# Redesigning a minibinder against a phage protein

The target is a phage protein. Its binding site is largely helical, a hydrophobic surface bordered by polar and acidic side chains.

Target sequence: MIELELKVEGKKKTFKQQDVSARAMRECIKFYEKAEKEELSDLDAIDAMIAIVADIFQDPAVTFDSILDGLSGNELVPVLQNVFEQMNDLGSDEKKQPSKKKK

Starting minibinder, 81 residues: MSEEERRREINRRLGREVIRRFEEALEEFRRRGERDFGAAETFRRVVREVEREAGEEFNPVNPVILAMQAVLSLIQFRLSQ

Co-folded model of the target and the binder:
Amino acid sequence: MIELELKVEGKKKTFKQQDVSARAMRECIKFYEKAEKEELSDLDAIDAMIAIVADIFQDPAVTFDSILDGLSGNELVPVLQNVFEQMNDLGSDEKKQPSKKKK
Amino acid sequence: MSEEERRREINRRLGREVIRRFEEALEEFRRRGERDFGAAETFRRVVREVEREAGEEFNPVNPVILAMQAVLSLIQFRLSQ
Repeated sequence: MIELELKVEGKKKTFKQQDVSARAMRECIKFYEKAEKEELSDLDAIDAMIAIVADIFQDPAVTFDSILDGLSGNELVPVLQNVFEQMNDLGSDEKKQPSKKKK
Repeated sequence: MSEEERRREINRRLGREVIRRFEEALEEFRRRGERDFGAAETFRRVVREVEREAGEEFNPVNPVILAMQAVLSLIQFRLSQ
């Protein structure tokens, strides 16, 4: 379970996501490759990470802009850290239900 | 506790140790007054050290996400200068 708390219209709202999509993971890998090549300014890195968080939550209320608007300036980095820490918990071999193939 | 929950707890603990050591390296860099901090090299070294000491390797995805956390720690460090 990945959780994100944002202030939306003056009220705190918690968003939850169970899994990380392959699309979101692809964006994480792209980020990793750029970071290893030192191709990201601090601003570009923060922007990319906000965009990745928006992609993780498959809720139209969670967007690049709503993340920025729903957090105070001193909350941004800690909140991003917490999301990524929770993502690592999911990557610890949680067994998925087997899918059945028809053929 | 299931073995899968135990495994998740171990990986969480090791991941936090990676970040703790990365942040410790940033603080040592500050104290020594060195010119350059080799973030990518330091991150890779810390990951290898944690894996070696634990006798376990991270899943390939874990270092990718840990690197995102390390970049955030580096940014936060720079903003605090």

Every structure and binding effect described here is a computational prediction, not a measurement.

At the start, binder helix 3 lays V64, I65, M68, V71 and L72 across a surface that includes target C28, F31, Y32, M49 and F84. Around it, binder R12, R16, R44 and R78 form salt bridges with target D89, E85, E36 and D42, respectively. Each design is made from the running best, initially this sequence, and compared with it.

## Design 1: R8N

Within the binder, the R8N replacement leaves predicted affinity about the same. In helix 1, arginine rests against target S92, whereas the shorter asparagine only grazes S92 and D89. Binder I65 also picks up target M25. The long side chain appears dispensable, but the replacement is not kept.

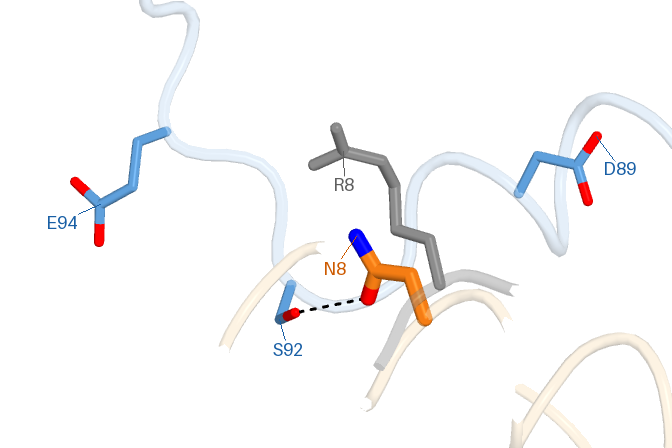
R8N beside target D89, S92 and E94, with the old side chain gray, the new one orange and target residues blue. Each close-up shows one of several predicted models, with close polar atoms joined by dashes; the discussion ignores those that don't recur across predictions.

## Design 2: V61E

V61E pushes predicted binding upward. At the beginning of helix 3, valine and glutamate both lie against target M25, so the contacts do not explain the gain. A negative charge often stabilizes a helix's amino end, which may contribute. This design becomes the running best.

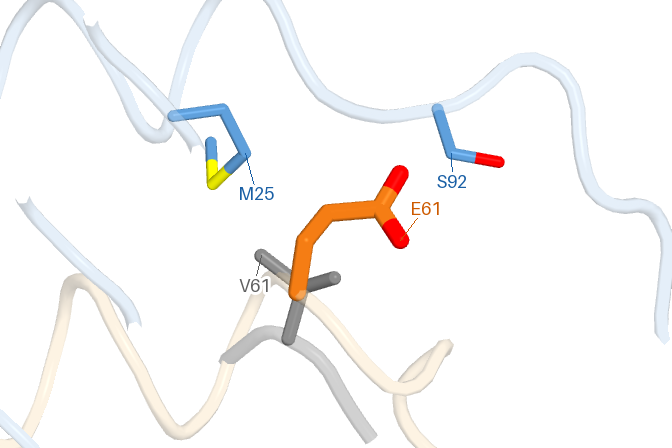
V61E with target M25 and S92.

## Design 3: E53Y, G55V and V71E

The binder bearing E53Y, G55V and V71E is predicted to stick far worse than the running best, and it cannot be placed reliably on the target. Beforehand, binder E53 in helix 2 and G55 in a loop make no lasting target contact, while V71 meets target F31. Burying a charge against that aromatic ring is a plausible cost, although the other replacements could disturb the fold. None is kept.

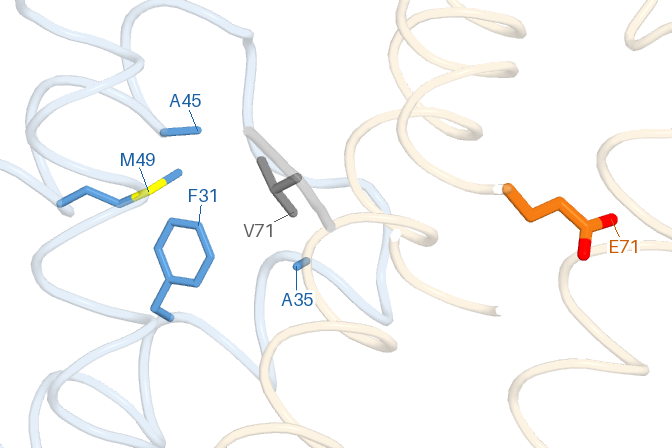
V71E, laid onto the earlier design's pose, among target F31, A35, A45 and M49.

## Design 4: N59S and V64L

The expectation is that N59S and V64L greatly weaken binding. In the running best, loop residue N59 has no steady partner, while V64 nestles against target C28, I29 and Y32. The variant has no dependable bound arrangement and is dropped. Leucine branches farther from the backbone than valine and may fit this patch poorly, but its effect cannot be separated from that of N59S.

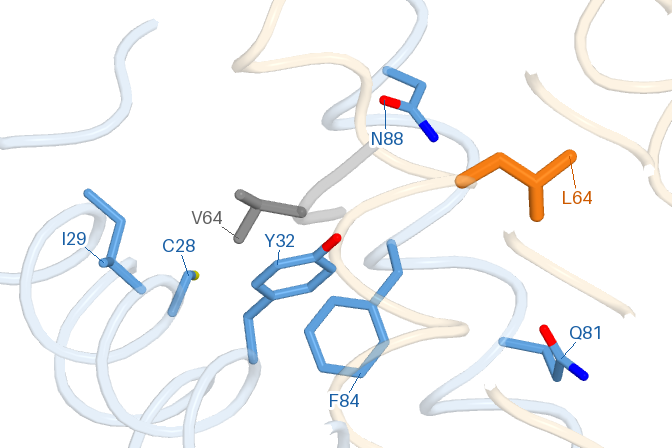
V64L, laid onto the earlier design's pose, with target C28, I29, Y32, Q81, F84 and N88.

## Design 5: V64I, I65P and Q69M

Together, V64I, I65P and Q69M in helix 3 increase the binder's predicted affinity. I64 retains target C28, I29 and Y32, adding bulk while keeping valine's branching. P65 holds target M87 and N88 but gives up M25, C28 and F84. M69 loses glutamine's hydrogen bond to target N88, yet preserves the backbone bond to Q81 and offers a more hydrophobic side chain to F84 and E85.

Elsewhere, binder N11 gains hydrogen bonds with target N88 and D89, binder R16 settles against target E85, and binder E61 leaves target M25. Better hydrophobic fit may explain the gain, though no single replacement can be credited. All three are carried forward.

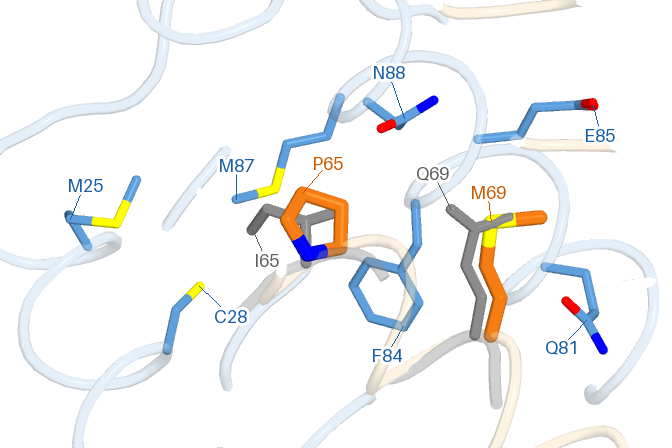
I65P and Q69M with target M25, C28, Q81, F84, E85, M87 and N88.

## Design 6: F37R, E61D and L72F

F37R, E61D and L72F push computed binding sharply downward, leaving no credible placement on the target. In the running best, loop residue F37 has no regular target contact, E61 forms a salt bridge with target K95, and L72 sits among target M49, V77, L80, Q81 and F84. Phenylalanine may crowd that pocket, aspartate may fall short of the lysine, or arginine may upset the loop. The set is discarded.

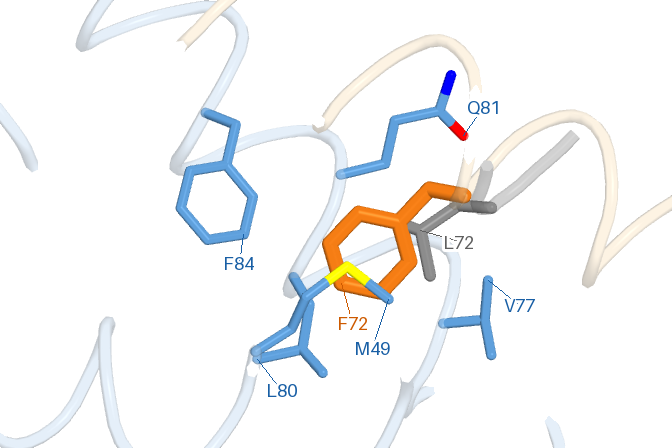
L72F among target M49, V77, L80, Q81 and F84.

## Design 7: R8S and G38R

The binder bearing R8S and G38R is expected to stick about as well as the running best. Binder R8 touches target D89 and pairs with D93; serine instead hydrogen-bonds to the D89 backbone. Binder loop position 38 has no steady partner either way, and binder R16 loses its close fit against target E85. Position 8 again seems tolerant. Neither replacement is adopted.

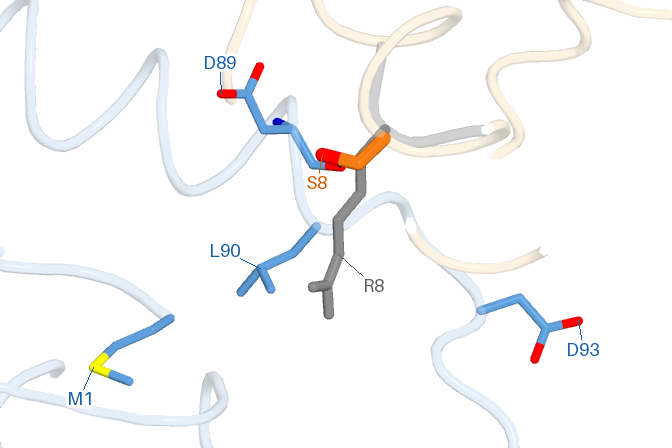
R8S with target M1, D89, L90 and D93.

## Design 8: F37Y

The prediction is that F37Y greatly weakens binding. Neither ring makes sustained target contact from this loop, yet binder N11 loses its hydrogen bonds with target N88 and D89, and binder R16 its packing against target E85. Direct contacts do not explain why an added hydroxyl costs so much; an effect on the binder's own structure is possible. F37 stays.

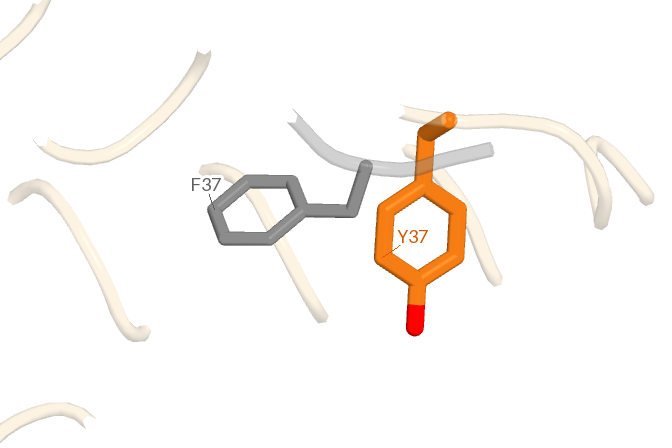
F37Y, with no target residue near enough to be drawn.

## Design 9: E61I and P65G

Within the binder, E61I and P65G decrease modelled affinity. Isoleucine forfeits the salt bridge to target K95, and glycine only skims target F84, M87 and N88, where proline sits firmly against the latter two. Binder N11 gains target S92 but loses its hydrogen bonds, and binder R8 slips off target D89. Both the lost charge and a more flexible helix could contribute. Neither replacement is kept.

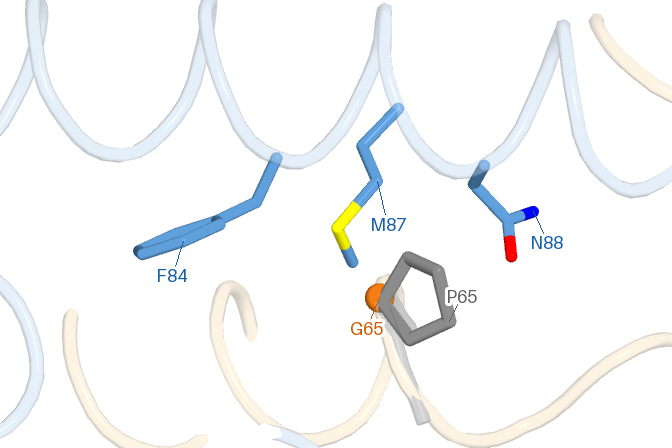
P65G beside target F84, M87 and N88.

## Design 10: A40R, M68Q and L72Y

A40R, M68Q and L72Y drive predicted binding far downward, and no trustworthy complex emerges. Binder A40 in helix 2 initially just brushes target E36, but M68 lies against target F31, C28, I52 and F84, and L72 fills the neighboring pocket. An amide and a bulky phenol probably suit these water-excluding surfaces poorly, though neither is tested alone. The running best stands.

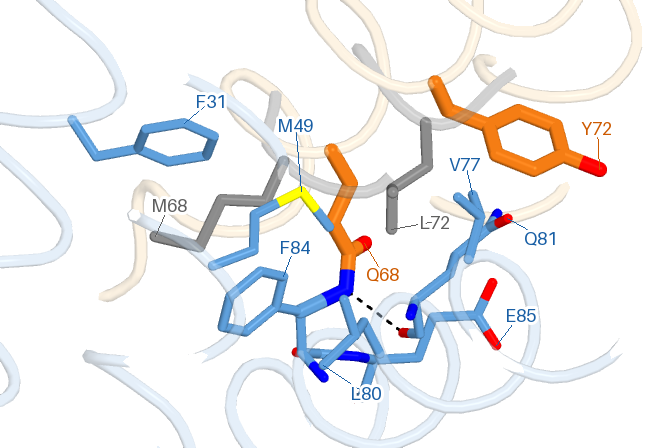
M68Q and L72Y with target F31, M49, V77, L80, Q81, F84 and E85.

## Design 11: R16M, I64R and L72I

The binder bearing R16M, I64R and L72I is modelled as sticking far worse than the running best. M16 in helix 1 loses the salt bridge to target E85. R64 still reaches target C28, I29 and Y32, but brings charge to a nonpolar patch. I72 no longer reaches target V77. Binder M69 and S73 also lose their hydrogen bonds to target Q81, although binder V71 gains target M49. Any of the replacements could be costly, and all are dropped.

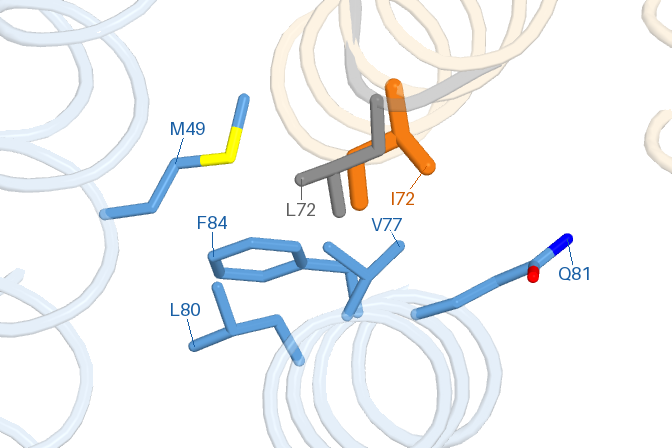
L72I among target M49, V77, L80, Q81 and F84.

## Design 12: P63I and A67S

P63I and A67S are expected to strengthen binding. In helix 3, P63 hardly reaches target Y32, whereas isoleucine rests against it; S67 keeps alanine's contact with the same tyrosine. Binder N62 now meets and hydrogen-bonds to target N88, while binder R16 and M68 lose packing against target E85 and I52, respectively. Fuller coverage of the aromatic ring and the new polar contacts may account for the gain. The pair joins the running best.

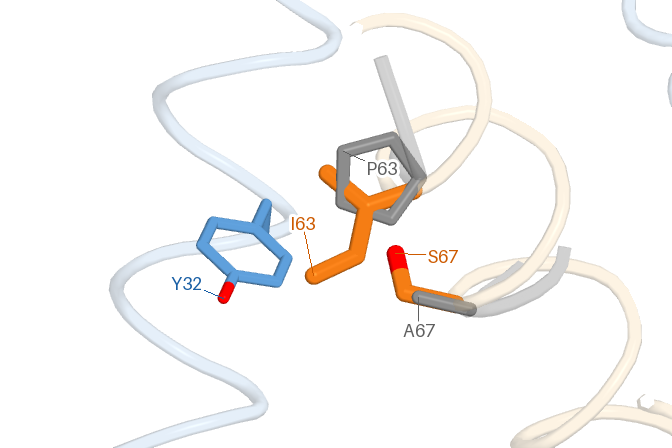
A67S and P63I beside target Y32.

## Design 13: E56Q and E61Y

The E56Q and E61Y replacements decrease the binder's computed affinity. Loop position 56 loses a faint contact with target K100. Y61 exchanges glutamate's hydrogen bond to target S92 for hydrophobic contact with V20, M25 and L90. Binder N11 shifts from target D89 toward S92, and binder N59 bonds to the backbone of target G91. The added packing apparently fails to offset the lost charges or rearranged polar contacts. The pair is set aside.

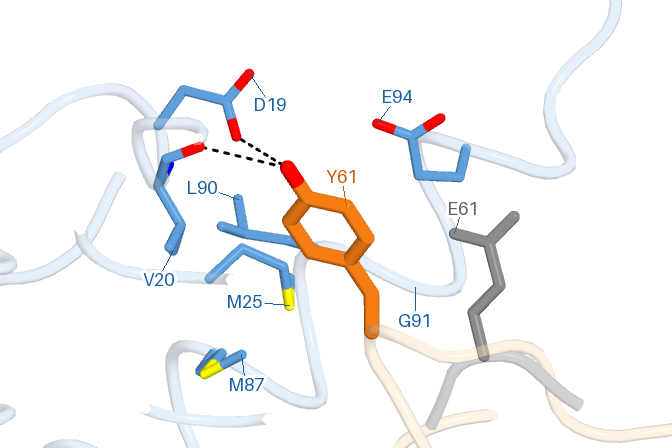
E61Y, with the old binder laid onto the new pose, near target D19, V20, M25, M87, L90, G91 and E94.

## Design 14: R7V, R16N and P65M

R7V, R16N and P65M push modelled binding downward. In helix 1, position 7 remains marginal to the interface, while N16 gives up the salt bridge to target E85. M65 adds target M25 and C28 to proline's contacts, but binder N62 loses its hold on target N88. The polar losses may outweigh the extra packing. None is carried forward.

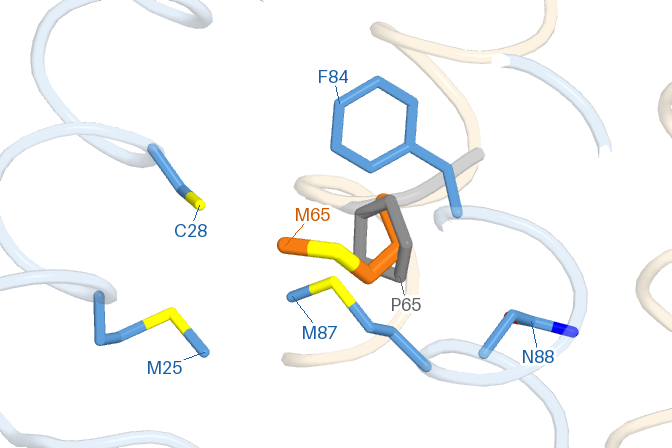
P65M with target M25, C28, F84, M87 and N88.

## Design 15: P65A

The binder bearing P65A is predicted to stick about as well as the running best. Alanine meets target M87 and N88 as proline does, and binder N62 loses packing against target N88 but keeps its hydrogen bonds. A compact side chain therefore seems sufficient, even without the ring. P65 is retained.

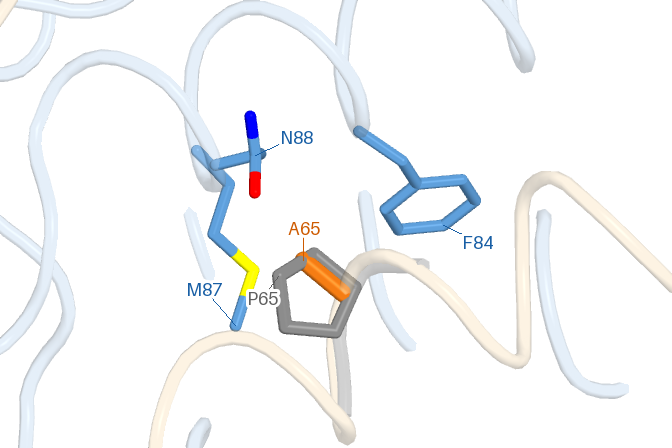
P65A beside target F84, M87 and N88.

## Design 16: I64P

The expectation is that I64P weakens binding. Proline touches the same target residues, C28, I29 and Y32, and binder N11 even gains a hydrogen bond to the backbone of target N88, so the contacts alone do not explain the decline. Proline may fill the patch less fully or strain the helix here. I64 stays.

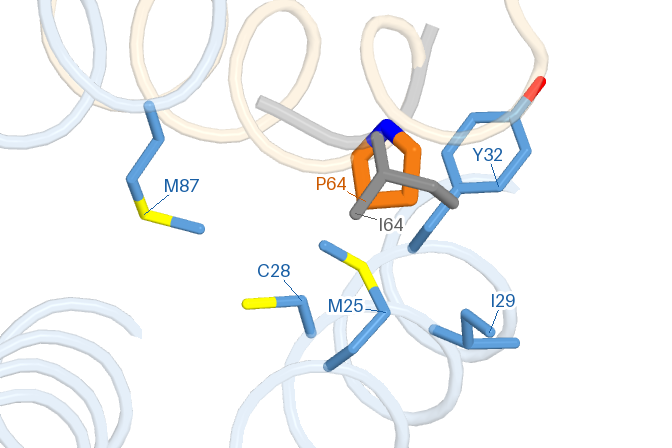
I64P with target M25, C28, I29, Y32 and M87.

## Design 17: I10Y and S67V

Within the binder, I10Y and S67V greatly decrease predicted affinity. Position 10 in helix 1 has no stable target contact before or after, and V67, like serine, meets target Y32. Binder M68 regains target I52, but binder N11 loses its links to target N88 and D89. Either larger side chain might shift the helices, though the cause is unresolved. Both are rejected.

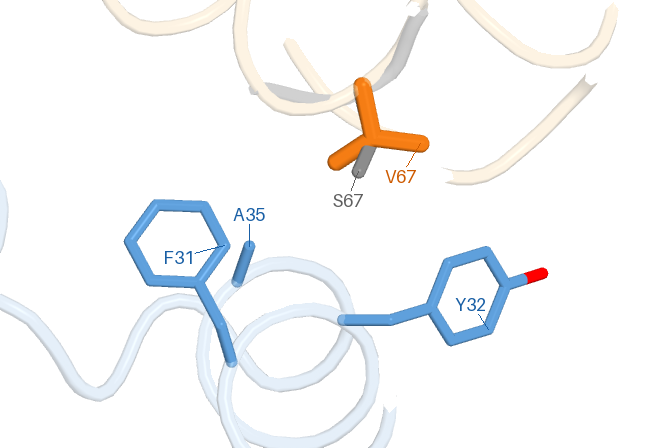
S67V beside target F31, Y32 and A35.

## The overall best: V61E, P63I, V64I, I65P, A67S and Q69M

Design 12 is the overall best. It is predicted to bind far better than the start, and its interface is modelled with confidence.

Final sequence: MSEEERRREINRRLGREVIRRFEEALEEFRRRGERDFGAAETFRRVVREVEREAGEEFNPENIIPLSMMAVLSLIQFRLSQ

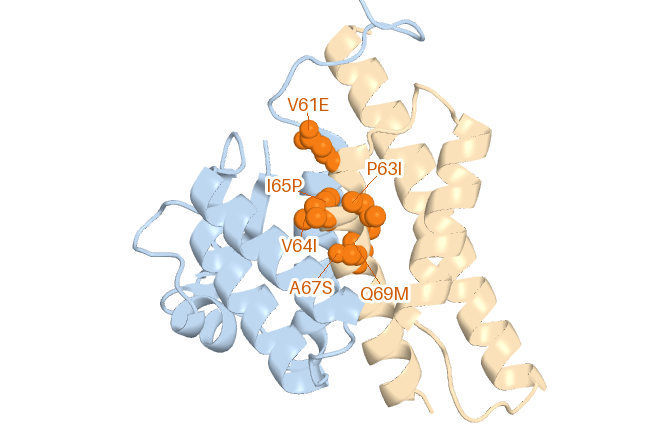
The final complex, with the target pale blue, the binder pale orange and side chains that differ from the start as orange spheres.

## What this target wants from a binder

The predictions favor a hydrophobic face on binder helix 3: I64 against target C28, I29 and Y32, M68 and V71 against target F31, M69 against target F84, and L72 in the pocket between target M49, V77 and F84. Binder I63 and a small residue at 67 cover target Y32, while proline or alanine suffices at binder position 65. Several of these preferences rest on grouped replacements and remain tentative.

At the rim, the predictions favor glutamate at binder position 61, hydrogen bonds from binder N11, N62 and S73, and arginines facing target D89, E85, E36 and D42. They argue against proline at binder position 64, tyrosine at 37 and, less certainly, glycine at 65, removing R16, reshaping L72 or placing polar or charged groups at 64, 68 or 71.